Q: The target is a Type I restriction modification DNA specificity domain-containing protein from Bacteria.
Target sequence: MIGVQRGASPRPKGSPEYWSSERTPHHWIKISDITKYTQNDVLYDTDEFLTDLGTTKSVFVDSDYLITAASGSLGKIAKLNISGYIYDGLMCMCFKNTSLEMDYIIILIQAMVEYLMSLSTGTAWKNITTDILKNLLVPLPPLSEQRYIVEKQQELFDKITLI
Starting antibody Fv, HC then LC, each numbered sequentially: VH: QVQLQQSGAELARPGASVKLSCKASGYTFTNYYIQWLKQRPGQGLEWIGAISPYNGFTKFTQKFKDKATLTADKSSTTAYMQLSSLASEDSAVYYCARYYRGKTQFDYWGQGTTLTVSS VL: QAVVTQESALTTSPGETVTLTCRSSTGAVTEENDPNWVQEKPDHLFTGLIGGTSNRTPGVPARFSGSLIGDKAALIITGAQTEDEAIYFCALWDDDAWVFGGGTKLTVL

Backbone model:
């Protein structure tokens, strides 16, 4: 079973003890960074950076991880070209030593969000909890089937876009 | 003193390509994004895209992703935008602007480059 | 795609407080839209004033401030001066693009 972990934010908010006014190796990752700095589902940059001390107060992610919004921006999801630290509005999933394909999990999460939105029940469902996400990941097909589904989705998307 | 100096006016024919430049001075070029914008008469400012000179990351609107190509040269501290397959609707004034994250995001602007596409 | 709406024109007098607003067609403006205010003076002289809702660019006079008021971003000029006569653009980050408003022409008489 793949682990799901919520991010954490240093306190007090905005303290120069934990956030640097200049670029450091320690990216501070927020939902707005996913919308601004993602290309082809991969995150390349962030607006803010942590100090060395700030890193002790947050949750590390790198290219072995998938990150997604916990609330407010459902469907915002990314792989990483950078390493960094996620704020408490994001969740992460580690794929190291797993039989899981990140692109398949992206499809699955996006389909779940789309299905929930189609139910037209207003905003009451707009939060994805760690428990909901863990339950989504339990009944997964073999890796070869996951890869086939990713490839087939891309073929269909390309054909629709050409029309 | 921060300055963005853009290249001079361009006249082009339909179907051609043009490469516009934005020379930056007075600051560390790799620390800031360069944004590109379009302004046609009677239409407001329209965001085209951005480039990071630090790592080469680019972001475009869907409208311009197949029209514009952004590059940056660290040694000359110059950003470039190439516009391809020019058409009459590409006639406009094009601006570059410096982007400072977490504060004022469009703080210094170039003077603009006028592009005229005519047959 | 979002539409960002600003007053087309406002008139004020020296010493008065004037508020310019910026509205999005997709919903309430929040800090995640990173509201920006940019001033255009004659001969296409563009200067950034405010970013990230309320962060004033160094060198911008303290009479300029930014905030969120209700569902809108706002630029507040406290004690307007004659040199503040200009066009003021709002820009919002809307999920996948910066979207600019049509600009507000401020006249100071």
């Amino acid at each position: 079973m793949i682990g799901v972990q919520r991010g954490a934010s240093p306190r007090p908010k905005g303290s120069p003890e934990y956030w640097s006014s200049e670029r450091t190796p320690h990216h501070w990752i927020k939902i707005s960074d996913i919308t601004k700095y993602t290309q082809n589902d991969v995150l390349y940059d962030t607006d803010e950076f942590l100090t060395d001390l700030g890193t002790t107060k947050s949750v590390f992610v790198d290219s072995d991880y998938l990150i997604t919004a916990a609330s407010g921006s459902l469907g915002k999801i990314a792989k990483l070209n950078i390493s960094g630290y996620i704020y408490d509005g994001l969740m992460c999933m580690c794929f190291k030593n797993t039989s899981l394909e990140m692109d398949y999990i992206i499809i699955l999460i996006q389909a779940m969000v789309e299905y929930l939105m189609s139910l037209s029940t207003g905003t009451a469902w707009k939060n994805i909890t760690t428990d909901i996400l863990k339950n989504l990941l339990v009944p997964l097909p073999p890796l070869s089937e996951q890869r086939y589904i990713v490839e087939k989705q891309q073929e269909l998307f390309d054909k629709i876009t050409l029309i | 003193q921060v300055q963005l100096q853009q290249s001079g006016a361009e006249l082009a024919r339909p179907g051609a390509s043009v490469k516009l430049s934005c020379k930056a001075s007075g600051y560390t070029f790799t620390n800031y994004y360069i944004q590109w914008l379009k302004q046609r008469p009677g239409q407001g400012l329209e965001w085209i895209g951005a480039i990071s000179p630090y790592n080469g990351f680019t972001k475009f609107t869907q409208k311009f992703k197949d029209k514009a190509t952004l590059t940056a040269d660290k040694s000359s501290t110059t950003a470039y935008m190439q516009l391809s397959s020019l058409a009459s609707e590409d006639s406009a004034v094009y601006y570059c602007a410096r982007y400072y994250r977490g504060k004022t995001q469009f703080d210094y602007w170039g003077q603009g480059t006028t592009l005229t596409v005519s047959s | 795609q979002a539409v960002v709406t600003q007053e087309s024109a406002l008139t004020t007098s020296p010493g008065e407080t004037v508020t310019l607003t910026c509205r999005s067609s997709t919903g309430a403006v929040t800090e995640e839209n990173d509201p920006n205010w940019v001033q255009e003076k004659p001969d296409h002289l563009f200067t950034g004033l405010i970013g990230g809702t309320s962060n004033r660019t160094p060198g911008v006079p303290a009479r300029f401030s930014g905030s969120l008021i209700g569902d809108k971003a706002a630029l507040i000029i406290t004690g307007a001066q004659t040199e503040d006569e200009a066009i003021y653009f709002c820009a919002l980050w809307d999920d996948d693009a910066w979207v600019f408003g049509g600009g507000t022409k401020l006249t100071v008489l």
The structures and the effects on binding are all computed, not measured, and may be mistaken. The first round makes one substitution, HC Y100L, in CDR-H3. Tyr100 only grazes the target's Ser21. What does leucine do there?

A: By the model, the antibody is more likely to bind, so Y100L enters the working design. Yet Leu100 finds no lasting partner on the target. The contacts don't explain the gain.

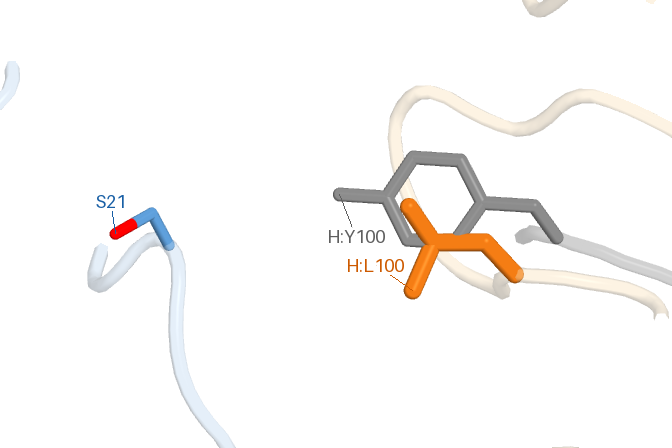
Close-up of HC Y100L near the target's Ser21, with the old side chain gray, the new one orange and the target's residues blue. The close-ups each come from a single predicted structure, whose polar contacts are dashed; the discussion ignores those that don't recur across predictions.

Q: Next come two substitutions together: HC G102R in CDR-H3 and LC W93F in CDR-L3. Gly102 has only a light contact with the target's Asp47. Trp93 hydrogen-bonds to the target's Thr35 and stacks against Thr35 and Lys36. Does the pair help?

A: Predicted affinity falls, and both substitutions are dropped. Arg102 gains a hydrogen bond to the backbone of the target's Ser20, but Phe93 keeps only the packing on Lys36. HC Lys59 also loses its hydrogen bond to the backbone of Thr35. Phenylalanine is aromatic like tryptophan but has no polar group to hydrogen-bond with, which may contribute; the round can't separate the two changes.

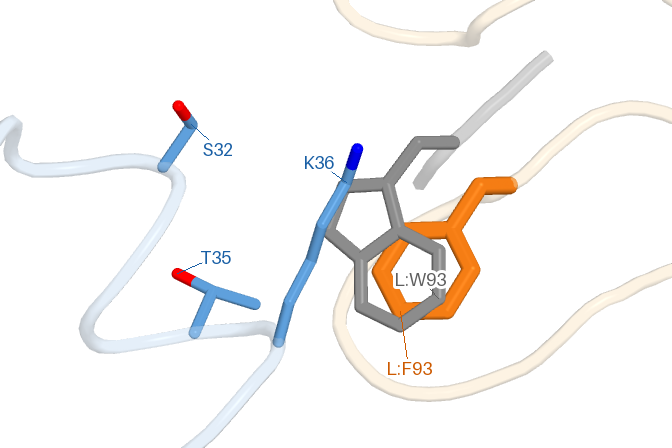
Close-up of LC W93F with the target's Ser32, Thr35 and Lys36.

Q: The following round again has G102R, now with HC R101L beside it in CDR-H3. Arg101 forms a salt bridge with the target's Asp45, hydrogen-bonds to the backbone of Thr46, and packs against Asp47 and Phe49, though it also sits near the like charge of the target's Arg23. What happens when it becomes leucine?

A: This is a poorer predicted binder, and the working design stays as it was. Leu101 keeps the packing on Phe49 but, being uncharged, cannot replace the salt bridge. Arg102 rests on the target's Ser21, and HC Thr104 now touches Asp47. The lost charge pairing is a plausible reason, though two residues changed at once.

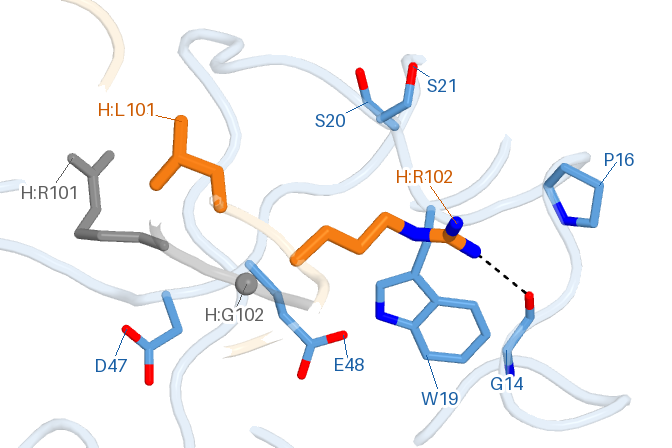
Close-up of HC R101L and G102R with the target's Gly14, Pro16, Trp19, Ser20, Ser21, Asp47 and Glu48.

Q: Arg101 changes again, this time to glycine, while a new arginine appears three positions along: HC R101G and T104R, both in CDR-H3. Thr104 has no lasting contact with the target. Does moving the charge work?

A: The pair is expected to enhance affinity, and both substitutions join the working design. Gly101 makes only slight contact with the target's Asp47 and Glu48. Arg104 packs on Asp47 and forms a salt bridge with Glu48, despite the nearby positive charge of Lys30. The backbone of HC Thr58 also gains a hydrogen bond to the target's Gln39. Arg104's new charge pairing may make up for the one lost at position 101, but the round doesn't test either change alone.

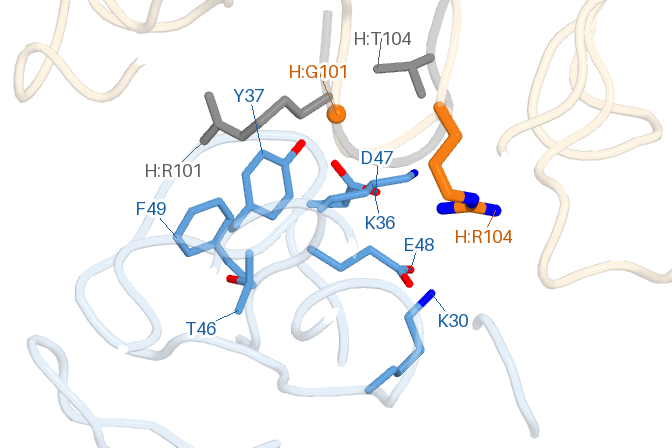
Close-up of HC R101G and T104R with the target's Lys30, Lys36, Tyr37, Thr46, Asp47, Glu48 and Phe49.

Q: Then the next round, HC R104G, tests that arginine directly. It removes the salt bridge with the target's Glu48, the packing on Asp47 and the closeness to Lys30. Is Arg104 needed?

A: It seems so: without it, the model rates the antibody less likely to bind, and Arg104 stays. Gly104 has no steady contact. Two small LC gains, Glu32 against the target's Ile31 and Asp95 against Thr35, don't make up for it. Since this is the only substitution, the drop points to Arg104 itself, probably through its charge pairing with Glu48.

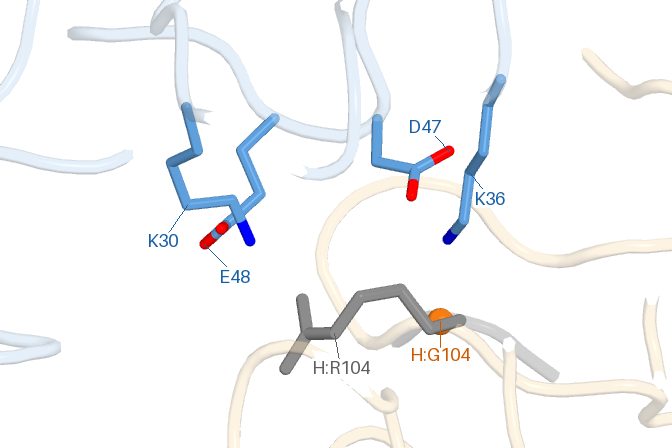
Close-up of HC R104G with the target's Lys30, Lys36, Asp47 and Glu48.

Q: HC G102R now gets a round to itself. In the working design, Gly102 shares a backbone-to-backbone hydrogen bond with the target's Asp47. Does the arginine side chain add anything?

A: Predicted affinity is essentially unchanged, so Gly102 is kept. Arg102 preserves the backbone bond to Asp47, packs on the target's Ser21 and hydrogen-bonds to that residue's backbone. The extra contacts bring no predicted gain in this setting, and they don't show why.

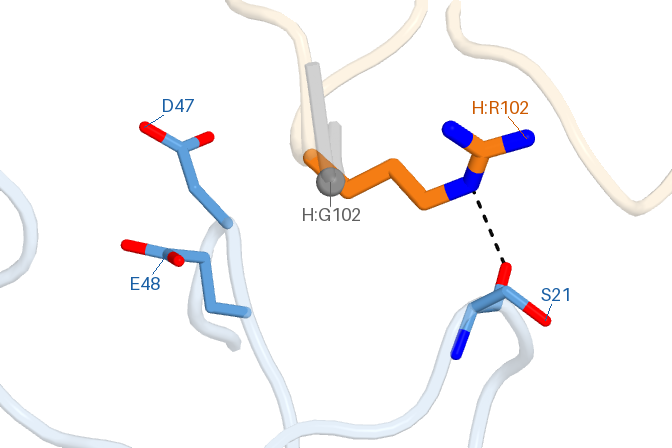
Close-up of HC G102R with the target's Ser21, Asp47 and Glu48.

Q: On the light chain, D95E in CDR-L3 lengthens an acidic side chain by one carbon. Asp95 forms a salt bridge with the target's Lys76. Does the length matter?

A: Not noticeably: the model expects the two versions to bind about equally well, and Asp95 remains. Glu95 makes the same salt bridge. HC Phe57 shifts its packing from the target's Gln39 to Thr38. The likely reason for the tie is that both side chains carry the same negative charge.

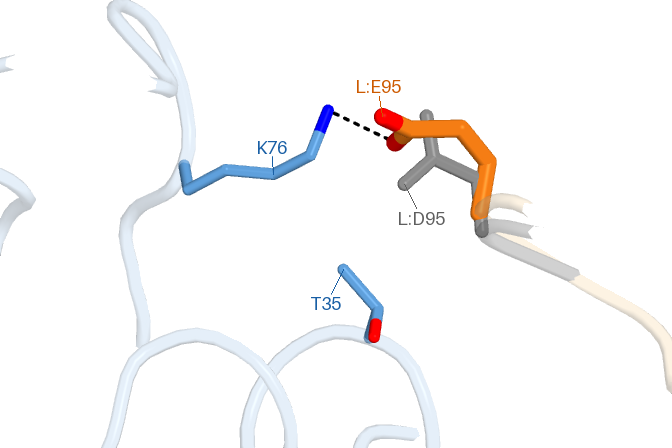
Close-up of LC D95E with the target's Thr35 and Lys76.

Q: Next is HC T58P in CDR-H2, where Thr58's backbone hydrogen-bonds to the target's Gln39. Can proline stand in?

A: The substitution is expected to reduce affinity, and it is not kept. Pro58 has no steady contact. Nearby, HC Tyr33 stops packing on the target's Asp45, Tyr54 leaves Arg23, and Phe57 leaves Tyr37. Proline's backbone is stiffer and less able to hydrogen-bond, which may be what unsettles this stretch.

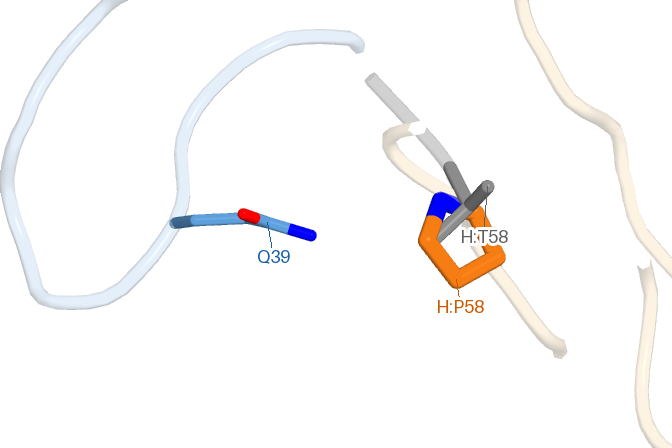
Close-up of HC T58P with the target's Gln39.

Q: Three substitutions now arrive together: HC K59L in CDR-H2, HC R104K in CDR-H3 and LC D34W in CDR-L1. Lys59 hydrogen-bonds to the backbone of the target's Thr35. Arg104 has its salt bridge with Glu48 and its packing on Asp47. Asp34 pairs with the target's Lys36, although Asp47's like charge is close. How does the trio do?

A: Predicted affinity drops sharply, and none of the three is kept. Lys104 keeps Arg104's contacts. Leu59 packs on the target's Lys36 and Tyr37 but loses the hydrogen bond, while Trp34 packs on Ser32 and Lys36 but loses the salt bridge. LC Trp93 also lets go of Thr35. Swapping polar or charged groups for greasy ones at 59 and 34 may be to blame, but their shares can't be separated.

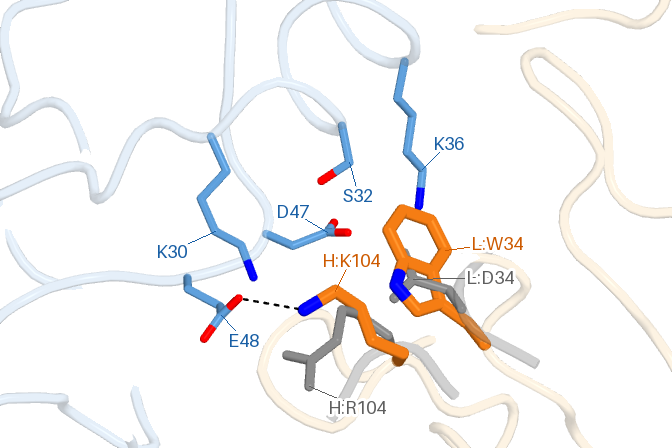
Close-up of HC R104K and LC D34W with the target's Lys30, Ser32, Lys36, Asp47 and Glu48.

Q: Positions 59 and 34 change again, with milder swaps: HC K59R and LC D34N, plus HC Y99R in CDR-H3. Tyr99 hydrogen-bonds to the target's Lys36; Lys59 and Asp34 have the contacts just described. Is this gentler?

A: No, it is a far poorer predicted binder, and the working design stands. The model gives no reliable placement for any of the three new side chains, so there are no new contacts to compare. One possible factor is charge: Y99R brings a positive group toward Lys36, while D34N removes the negative one that paired with it. The round doesn't isolate either effect.

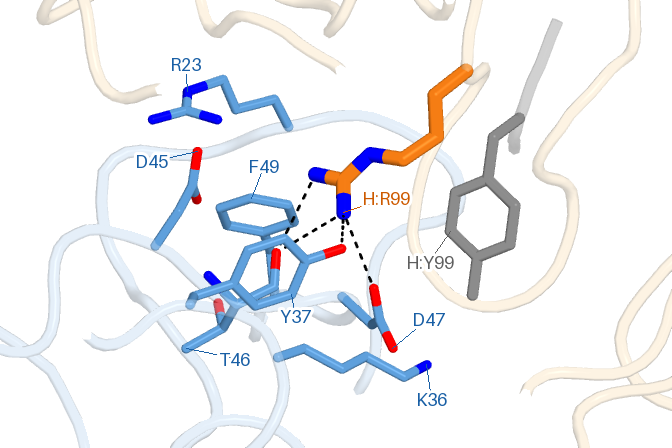
Close-up of HC Y99R with the target's Arg23, Lys36, Tyr37, Asp45, Thr46, Asp47 and Phe49.

Q: HC Y33K in CDR-H1 is paired with another try of HC R104K. Tyr33 packs on the target's Tyr37 and Asp45 and hydrogen-bonds to Asp45; Arg104 is as before. Can lysine serve at both places?

A: The model sees no clear difference in binding, so Tyr33 and Arg104 remain. Lys33 keeps the packing, forms a salt bridge with Asp45 and hydrogen-bonds to the backbone of Thr46, but sits near the positive Arg23. Lys104 pairs with both Asp47 and Glu48, close to Lys30 and Lys36. Elsewhere, HC Tyr32, Ser52 and Asn55 gain hydrogen bonds to the target, while Phe57 and Thr58 lose their contacts with Gln39. New attractions may be offset by crowded positive charges and those losses.

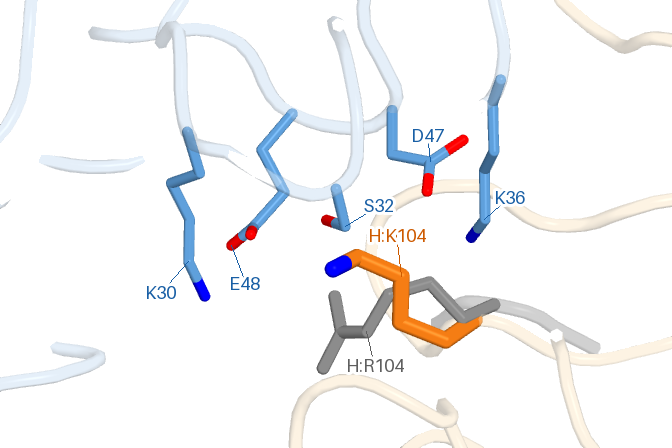
Close-up of HC R104K with the target's Lys30, Ser32, Lys36, Asp47 and Glu48.

Q: The next round combines HC G101L and R104G in CDR-H3 with LC D95E. Gly101 lightly touches the target's Asp47 and Glu48, Arg104 pairs with Glu48, and Asp95 pairs with Lys76. What does the combination do?

A: It is less likely to bind, by the model, and all three are dropped. Leu101 packs on the target's Tyr37, Gly104 has no steady contact, and Glu95 keeps the salt bridge with Lys76. HC Asn55 gains a hydrogen bond to the backbone of Tyr44, while Phe57 and Thr58 lose Gln39. Losing Arg104's charge is the likeliest cause, since R104G lowers the prediction alone and D95E does not; Leu101's part stays open.

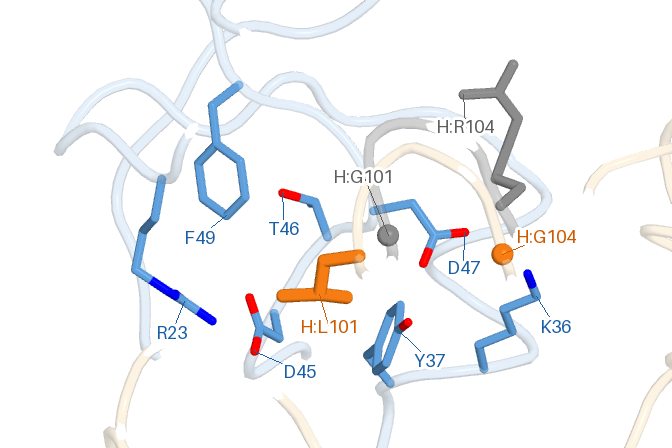
Close-up of HC G101L and R104G with the target's Arg23, Lys36, Tyr37, Asp45, Thr46, Asp47 and Phe49.

Q: Now three CDR-H3 substitutions: HC L100Y, which restores the starting residue, G102R and Q105L. Leu100 and Gln105 have no steady contact with the target, and Gly102 has its backbone bond to Asp47. Does tyrosine belong back at 100?

A: In this company, it appears to: the trio is a better predicted binder and becomes the working design. Tyr100 hydrogen-bonds to the backbone of the target's Ser21. Arg102 forms a salt bridge with Glu48, packs on Trp19 and hydrogen-bonds to the backbone of Gly14, while keeping the backbone bond to Asp47. Leu105 touches nothing steadily. The added polar and charged contacts plausibly help, but no single substitution can claim the gain.

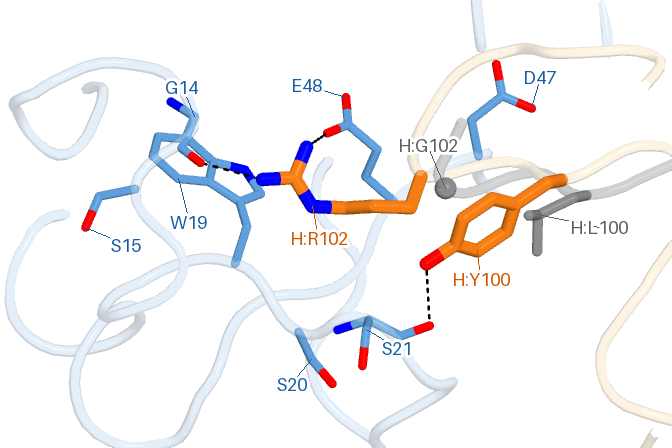
Close-up of HC G102R and L100Y with the target's Gly14, Ser15, Trp19, Ser20, Ser21, Asp47 and Glu48.

Q: LC W93Q replaces Trp93, which hydrogen-bonds to the target's Thr35 and packs on Thr35 and Lys36. Can a polar side chain without a ring take over?

A: The model expects a large loss of affinity, so Trp93 stays. Gln93 has no dependable placement. Glutamine can hydrogen-bond but lacks tryptophan's broad aromatic surface, a likely reason for the loss.

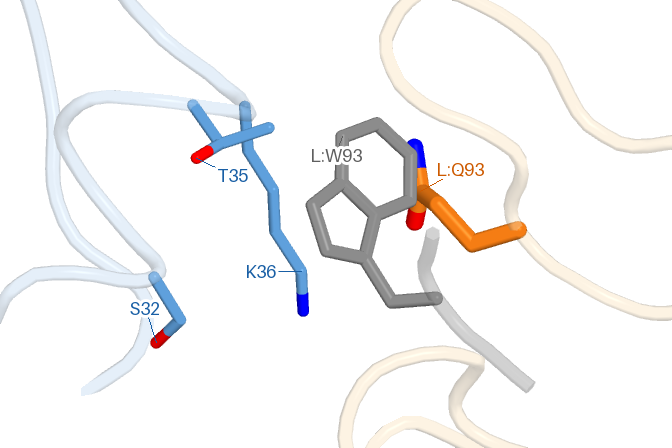
Close-up of LC W93Q with the target's Ser32, Thr35 and Lys36.

Q: Which design is the overall best, then?

A: It is the one set by the round with L100Y, G102R and Q105L. It also carries R101G and T104R, and its predicted affinity is far above the starting antibody's.
Best design, HC then LC: VH: QVQLQQSGAELARPGASVKLSCKASGYTFTNYYIQWLKQRPGQGLEWIGAISPYNGFTKFTQKFKDKATLTADKSSTTAYMQLSSLASEDSAVYYCARYYGRKRLFDYWGQGTTLTVSS VL: QAVVTQESALTTSPGETVTLTCRSSTGAVTEENDPNWVQEKPDHLFTGLIGGTSNRTPGVPARFSGSLIGDKAALIITGAQTEDEAIYFCALWDDDAWVFGGGTKLTVL

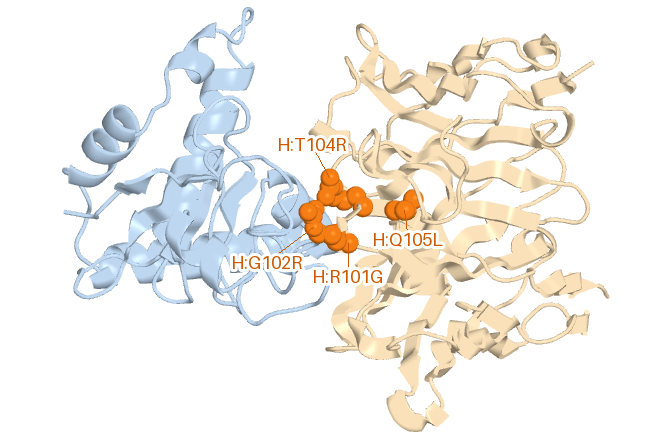
The whole final complex, with the target pale blue, the binder pale orange, and the side chains that differ from the start shown as orange spheres.

Q: What does this target want from a binder?

A: The predictions favor a positive side chain at HC 104, facing the target's Asp47 and Glu48. Arginine has the clearest support, and lysine keeps similar contacts. Arginine at HC 102 may add to this, but it helps only in some combinations. At HC 101, glycine works once Arg104 is present; leucine appears only in losing combinations.

On the light chain, the predictions favor tryptophan at 93, for its aromatic surface and its hydrogen bond to Thr35, and an acid at 95, of either length, for Lys76. An acid at 34 suits Lys36, while HC Lys59 and Tyr99 add polar contacts; these three are best left alone, though they were changed only in groups. HC 33 can be tyrosine or perhaps lysine, both of which reach Asp45.

What to avoid is proline at HC 58, an uncharged residue at HC 104, and the loss of the aromatic ring at LC 93. HC 100 depends on its surroundings, since both leucine and tyrosine appear in improved designs.